# Interface edits to a minibinder against TusC

The target was TusC, a subunit of the bacterial TusBCD sulfurtransferase complex. Its binding site combined a largely hydrophobic helical surface, the C-terminal strand and residues near the N terminus.

Target sequence: MVNSIVIICEDSPFGKNSAVESIRMGTGLLAIGDIDNCKVVFLQDAIYFLSKNLDPGVLNVKPFTNIMRLIELSGIEIYVHDDALRAAGMEESDLIQMDNIQVVDIKKISEIILEADMNFKY

Starting binder, 66 residues: SKEKEKEYKKELEMAEYNVEEIEKLLSDVKSGKVEMSGSIEELEKLVEKAKEQYEKAKKKVAEFLQ

Folding the sequences together gives this model.
């Protein structure tokens, strides 16, 4: 019955594990195998988690998993809010470069959330 | 072979870890730590599927060692 899931992450990666938990949960749900897609949407201060200049190791609460490698290998679709980048003084080129990471506008984000059968907000 | 045994045991370890993660999601939803839109019954079905994957991996290891 559930075919699509979106995970919404808005919290800053500093002092919180929300971004790491969002990625781990999204890949875990995708791994169950009965779900057509699982997307992670990064809004507000969460976008800092994907910055080239952030050391993900200092944010890792679960030491056996490299979270950036998990993103790349899982192929989980990640969407970053363009206005959040602008508010942070960042550009798309400031983000880690992976095929499964896209910068999108609020219209696309709204479509992703409204079309999902289930969503979770971290 | 030892290589197949290693593969099955690694699969079992990952399946067990995945169950722990998905059960934590359900618990966090019930406590309010994670906001959810959709049916909690459907989330519980996803937890059951993760447990089924774990049981299958466990059977593979048991059958290989017999």
């Amino acid at each position: 019955m559930v075919n699509s899931i979106v995970i919404i992450c808005e919290d800053s990666p500093f002092g919180k594990n929300s971004a790491v938990e969002s990625i781990r949960m999204g890949t875990g749900l995708l791994a169950i195998g009965d779900i057509d897609n699982c997307k992670v949407v990064f809004l507000q201060d969460a976008i800092y988690f994907l910055s080239k200049n952030l050391d993900p190791g200092v944010l890792n609460v679960k030491p056996f998993t490299n979270i950036m490698r998990l993103i790349e290998l899982s192929g989980i679709e990640i969407y970053v809010h363009d206005d959040a980048l602008r508010a942070a003084g960042m550009e798309e080129s400031d983000l880690i470069q992976m095929d499964n990471i896209q910068v999108v506008d609020i219209k696309k984000i709204s479509e992703i959330i409204l079309e999902a059968d289930m969503n979770f907000k971290y | 072979s030892k290589e197949k045994e290693k593969e099955y045991k690694k699969e079992l370890e990952m399946a067990e870890y995945n169950v722990e993660e998905i059960e934590k999601l359900l618990s966090d939803v019930k406590s309010g730590k994670v906001e959810m839109s959709g049916s909690i019954e459907e989330l519980e079905k996803l937890v059951e599927k993760a447990k089924e994957q774990y049981e299958k991996a466990k059977k593979k290891v048991a059958e290989f060692l017999q």

All structures were predicted, and every binding outcome was computed from them rather than measured.

The starting binder met TusC with two helices and an intervening loop and short strand, the last pairing with target Asn119 and Lys121. Each design was made from, and compared with, the best one so far, called the template.

## 1. E42M

After E42M, the binder showed a predicted loss in affinity relative to the template. In the binder's second helix, Glu42 had rested against target Val2. Methionine lay against target Met118 instead, and binder Met36 lost its contact with that residue. Either this rearrangement or the removal of charge may have been responsible.

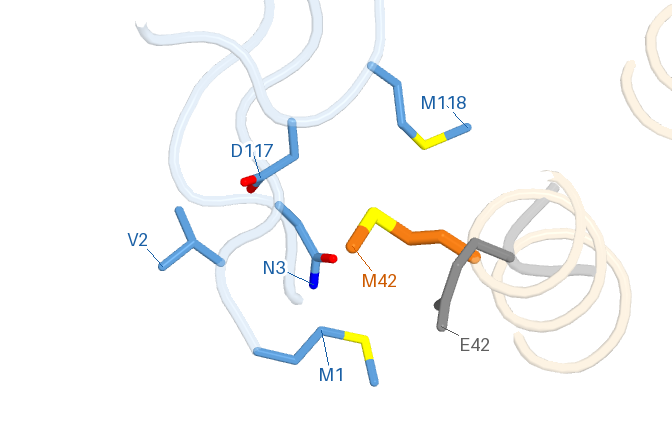
E42M, with the old side chain in gray, the new in orange, and target residues including Val2, Asp117 and Met118 in blue. The close-ups each come from a single predicted structure, whose polar contacts are dashed; some don't hold up in repeat predictions, and the text doesn't count them.

## 2. Q53M

Under Q53M, the modelled interface became neither stronger nor weaker, and the edit was not kept. Gln53, in the binder's second helix, had touched target Ile32 and hydrogen-bonded to its backbone. Methionine retained only the packing, suggesting that the bond was dispensable or that a nonpolar side chain compensated for it.

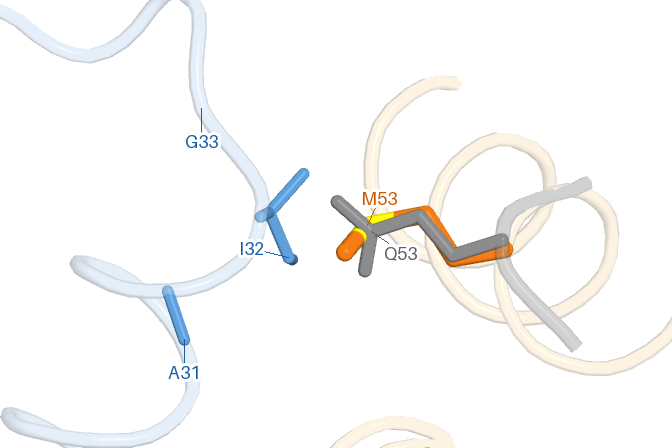
Q53M beside target Ala31, Ile32 and Gly33.

## 3. E42D

When it came to E42D, predicted binding stayed about where it was. Aspartate preserved both the negative charge and the contact with target Val2, so the extra length of glutamate appeared unnecessary. The template retained Glu42.

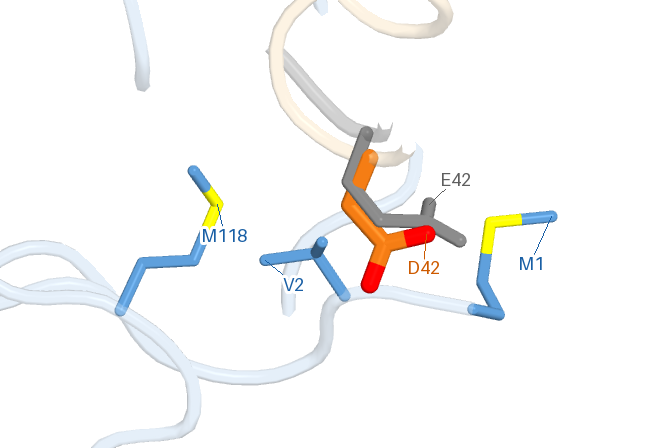
E42D with target Met1, Val2 and Met118.

## 4. Y17W+E35L+L46D

When the binder took on Y17W+E35L+L46D, its predicted engagement was severely impaired, and it could not be placed reliably on TusC. In the template, first-helix Tyr17 had hydrogen-bonded to target Arg24, strand residue Glu35 had paired with target Lys121, and second-helix Leu46 had touched target Ile35. Putting a carboxylate against a hydrophobic surface was a plausible cause, but the three effects could not be separated.

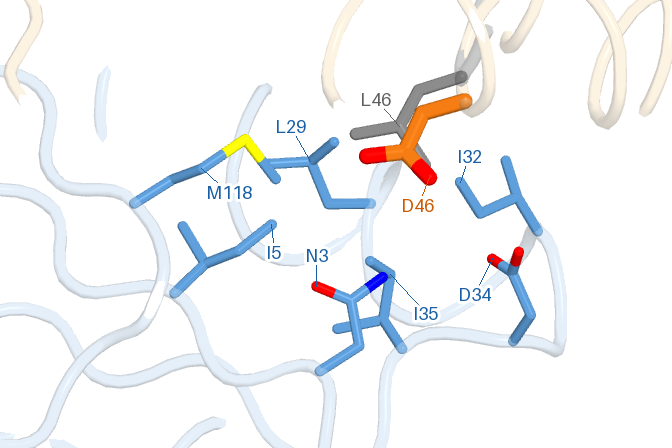
L46D among target residues including Ile5, Leu29, Ile32 and Ile35.

## 5. E35D

For the E35D variant, computed affinity held steady, and the template was unchanged. Aspartate stopped packing against target Lys121 but kept the backbone hydrogen bond, suggesting that strand pairing mattered more than side-chain reach. Elsewhere, binder Glu21 and Ile22 gained contacts with target Arg24 and Gly28, respectively.

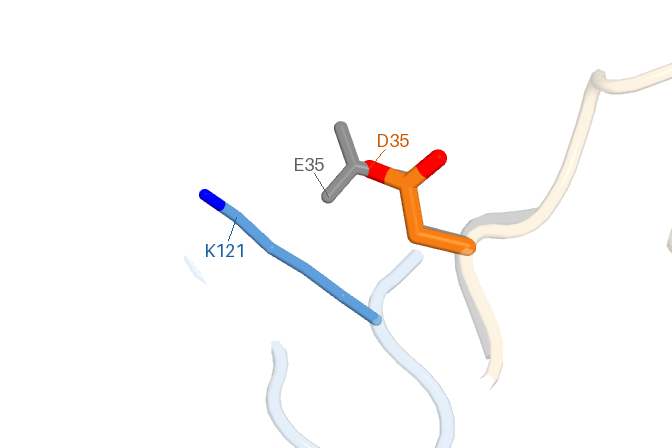
E35D next to target Lys121.

## 6. K24V

After K24V, the binder showed predicted parity in affinity with the template, which was retained. Lys24, in the binder's first helix, had formed a salt bridge with target Glu21, whereas valine made no consistent contact. Binder Lys33 also paired with that glutamate, perhaps making one bridge expendable.

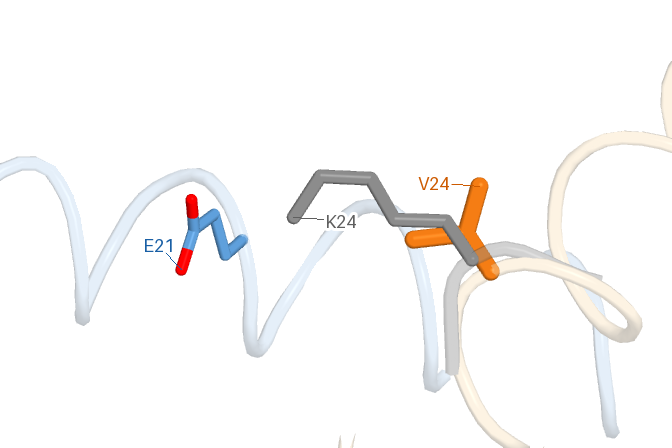
K24V and target Glu21.

## 7. V34I

Under V34I, the modelled interface became stronger, and this design became the template. The binder's loop residue still lay against target Phe120 and Tyr122. Binder Leu25 gained contact with target Tyr122, while binder Ile22 drew back from target Leu29. The extra carbon of isoleucine probably filled the space beside the two aromatic rings more completely while preserving beta branching.

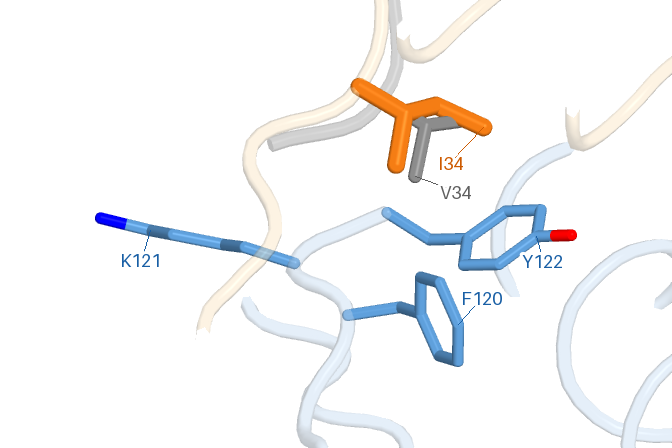
V34I beside target Phe120, Lys121 and Tyr122.

## 8. L46E

With L46E, predicted binding got much worse, and no dependable bound arrangement emerged. Binder Leu46 had only grazed target Ile5, Leu29, Ile32 and Met118, but all four are nonpolar. A glutamate there would probably have to shed water without finding a compensating partner. Even a loosely packed position could thus be highly sensitive to chemistry.

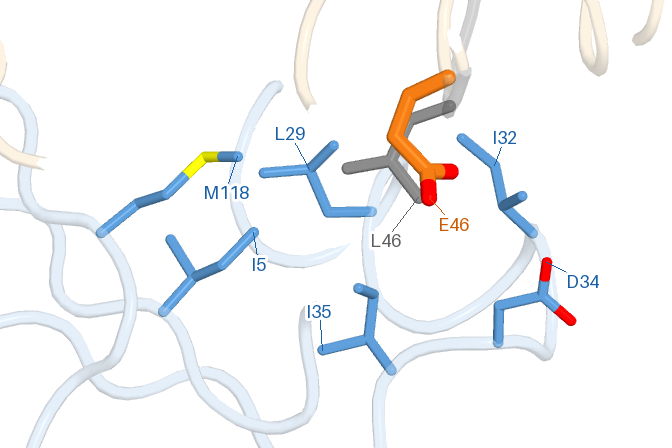
L46E among target residues including Ile5, Leu29, Ile32 and Met118.

## 9. E42R

When the binder took on E42R, its predicted engagement was impaired. Arginine kept the contact with target Val2 and added a salt bridge to target Asp117, while binder Leu46 gained packing against target Ile35. These gains did not explain the loss, although the result fitted a preference for negative charge at binder position 42.

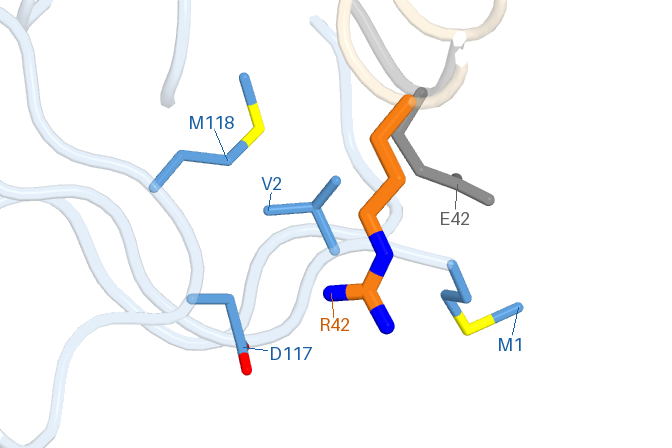
E42R with target Met1, Val2, Asp117 and Met118.

## 10. M36L

For the M36L variant, computed affinity declined, and the template kept methionine. At this position in the binder's strand, both side chains lay against target Met118 and Phe120, so the contacts offered no explanation. The shorter, branched leucine may have fitted less well among the neighbours present in this template.

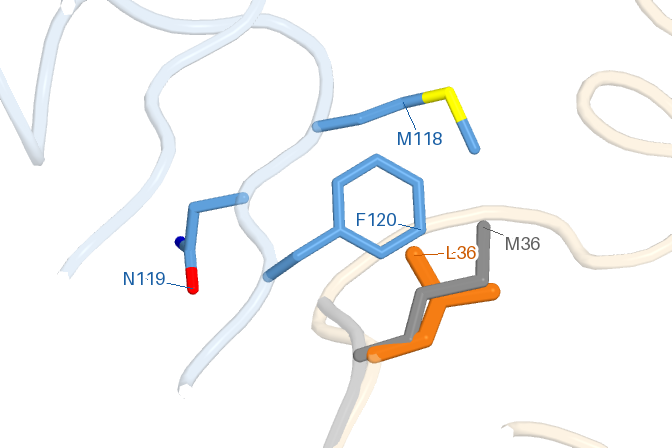
M36L against target Met118, Asn119 and Phe120.

## 11. L25I+E35D+S37T

After L25I+E35D+S37T, the binder showed a predicted loss in affinity. In its first helix, Ile25 kept target Met25 and Phe120 as partners but exchanged Tyr122 for Leu29. In its strand, Asp35 retained only the backbone bond to target Lys121, while Thr37 added hydrogen bonds and packing to the existing pairing with target Asn119. Binder Glu21 and Ile22 also gained contacts, but binder Ile34 lost its hold on target Phe120. That loss may have outweighed the additions, although no single edit could be blamed.

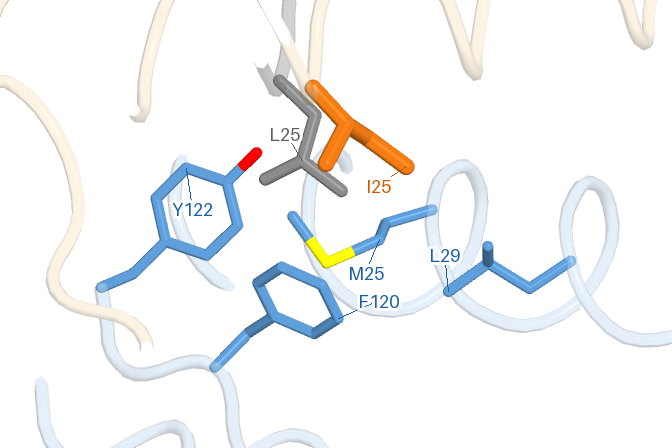
L25I with target Met25, Leu29, Phe120 and Tyr122.

## 12. L25E+L43F+L46F

Under L25E+L43F+L46F, the modelled interface became stronger, and all three edits joined V34I in the template. In the binder's second helix, Leu43 had touched target Phe120, and Phe43 also reached target Met25 and Met118. Binder Phe46 replaced glancing contacts with packing against target Val2, Ile5, Leu29 and Ile35.

Binder Glu25 gave up target Phe120 and Tyr122 but stayed against target Met25 and hydrogen-bonded to its backbone. Binder Lys24 regained its bridge to target Glu21, while binder Ile34 lost contact with target Phe120. The larger rings plausibly covered the hydrophobic surface better, but none of these edits was tested alone.

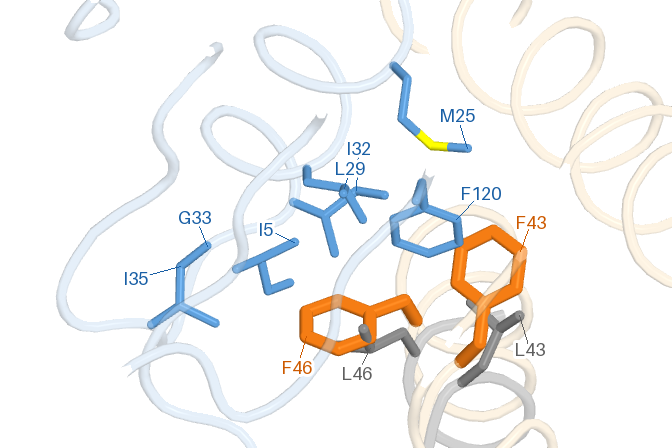
L43F and L46F among target residues including Ile5, Met25, Leu29, Ile35 and Phe120.

## 13. E42Q

When it came to E42Q, predicted binding got worse. Glutamine still touched target Val2, but binder Phe43 lost contact with target Met118. Because glutamine is nearly the shape of glutamate but neutral, the result again pointed to charge, although no salt-bridge partner was evident for binder Glu42.

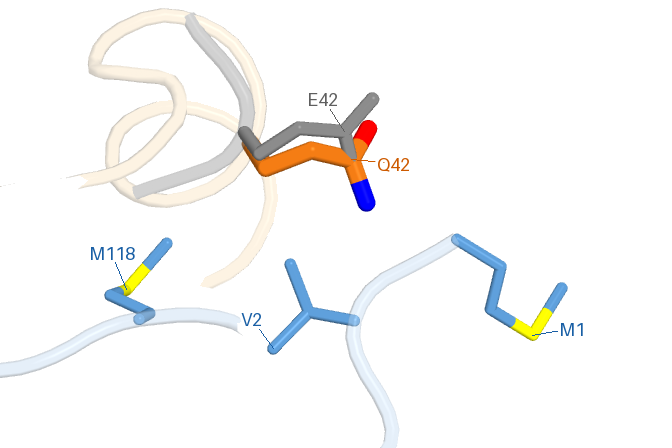
E42Q near target Met1, Val2 and Met118.

## 14. F43W

When the binder took on F43W, its predicted engagement was greatly impaired, and its position on the target became uncertain. Binder Phe43 had nestled among target Met25, Met118 and Phe120. The bulkier indole probably exceeded a space that had accommodated both leucine and phenylalanine.

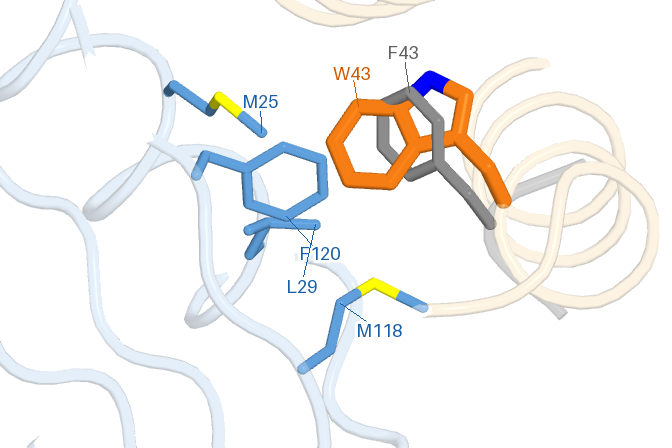
F43W with target Met25, Leu29, Met118 and Phe120.

## 15. M36L

For the M36L variant of the current template, computed affinity improved, and the edit was carried forward. Leucine again kept methionine's contacts with target Met118 and Phe120. Binder Ile34 recovered target Phe120, while binder Tyr17 and Phe43 lost contact with target Phe64 and Met25, respectively.

The same edit had been unfavourable in design 10, before L25E+L43F+L46F. With binder Phe43 now sharing the same two target partners, the more compact leucine may have suited a fuller interface.

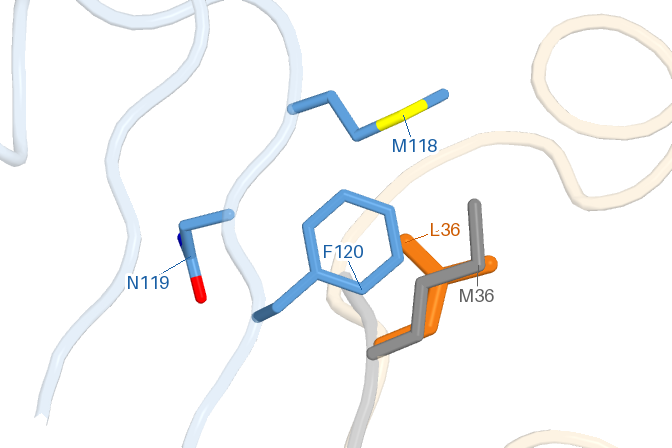
M36L beside target Met118, Asn119 and Phe120.

## 16. S37N

After S37N, the binder showed predicted parity with the template, which kept serine. Asparagine preserved the backbone pairing with target Asn119 and added a hydrogen bond and packing to that residue. Such polar contacts may yield little when they merely replace bonds to water.

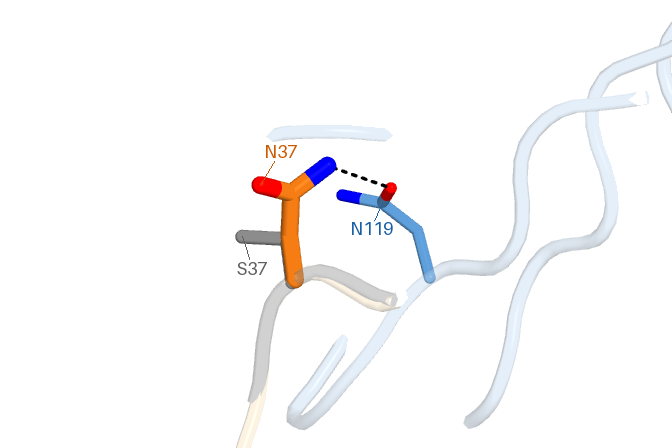
S37N next to target Asn119.

## 17. I22L+S37N+Q53M

Under I22L+S37N+Q53M, the modelled interface became weaker. In the binder's first helix, Leu22 only brushed the target helix, as isoleucine had. Binder Asn37 repeated its added contacts with target Asn119, and binder Met53 traded the hydrogen bond to target Ile32 for packing. Binder Asn18 and Glu21 gained contacts, but binder Lys33 and Lys49 lost their salt bridges to target Glu21 and Asp34. S37N and Q53M had each been about neutral alone, the latter on an earlier template, so either I22L or the combination may have been responsible.

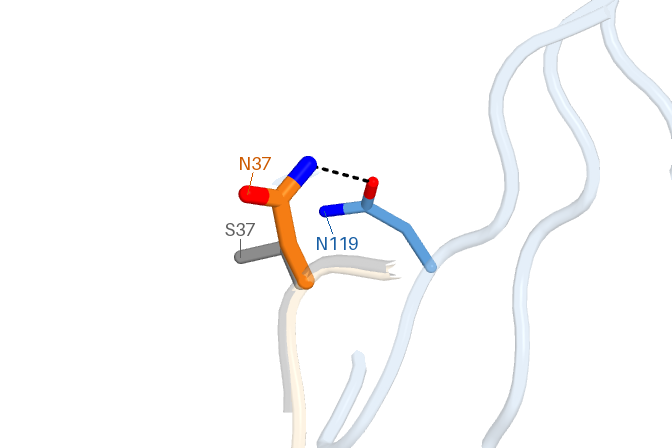
S37N with target Asn119.

## The final design and what the target favoured

Design 15 was the best overall, carrying L25E+V34I+M36L+L43F+L46F. It was predicted to bind far better than the starting binder, and its interface was modelled with confidence.

Final sequence: SKEKEKEYKKELEMAEYNVEEIEKELSDVKSGKIELSGSIEEFEKFVEKAKEQYEKAKKKVAEFLQ

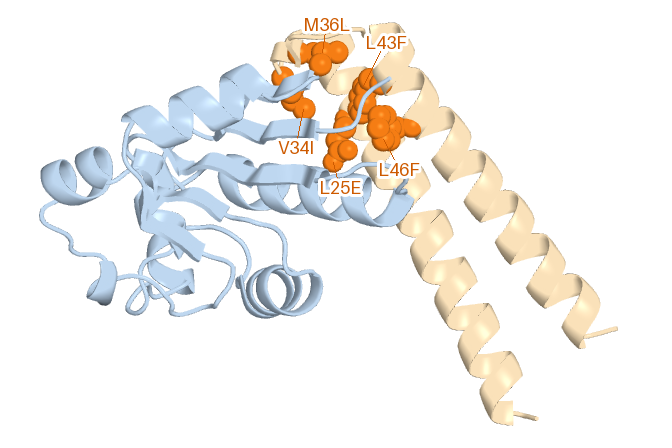
The final complex, with the target in pale blue, the binder in pale orange and side chains that differ from the start as orange spheres.

The predictions favoured a closely fitted hydrophobic core beside a paired strand. Binder Ile34 lay against target Phe120 and Tyr122, binder Leu36 and Phe43 shared target Met118 and Phe120, and binder Phe46 covered target Val2, Ile5, Leu29 and Ile35. The two phenylalanines were favoured as a set with binder Glu25, and leucine surpassed methionine at position 36 only in that setting.

Binder positions 35 and 37 supplied backbone hydrogen bonds to target Lys121 and Asn119, and each tolerated a similar polar side chain. Binder position 42 did best with an acidic residue, whereas the polar bonds of binder Lys24 and Gln53 were individually dispensable.

The predictions argued against a carboxylate at binder position 46, tryptophan at 43, and neutral or positive replacements at 42. Added hydrogen bonds or salt bridges at the rim did not by themselves improve predicted binding.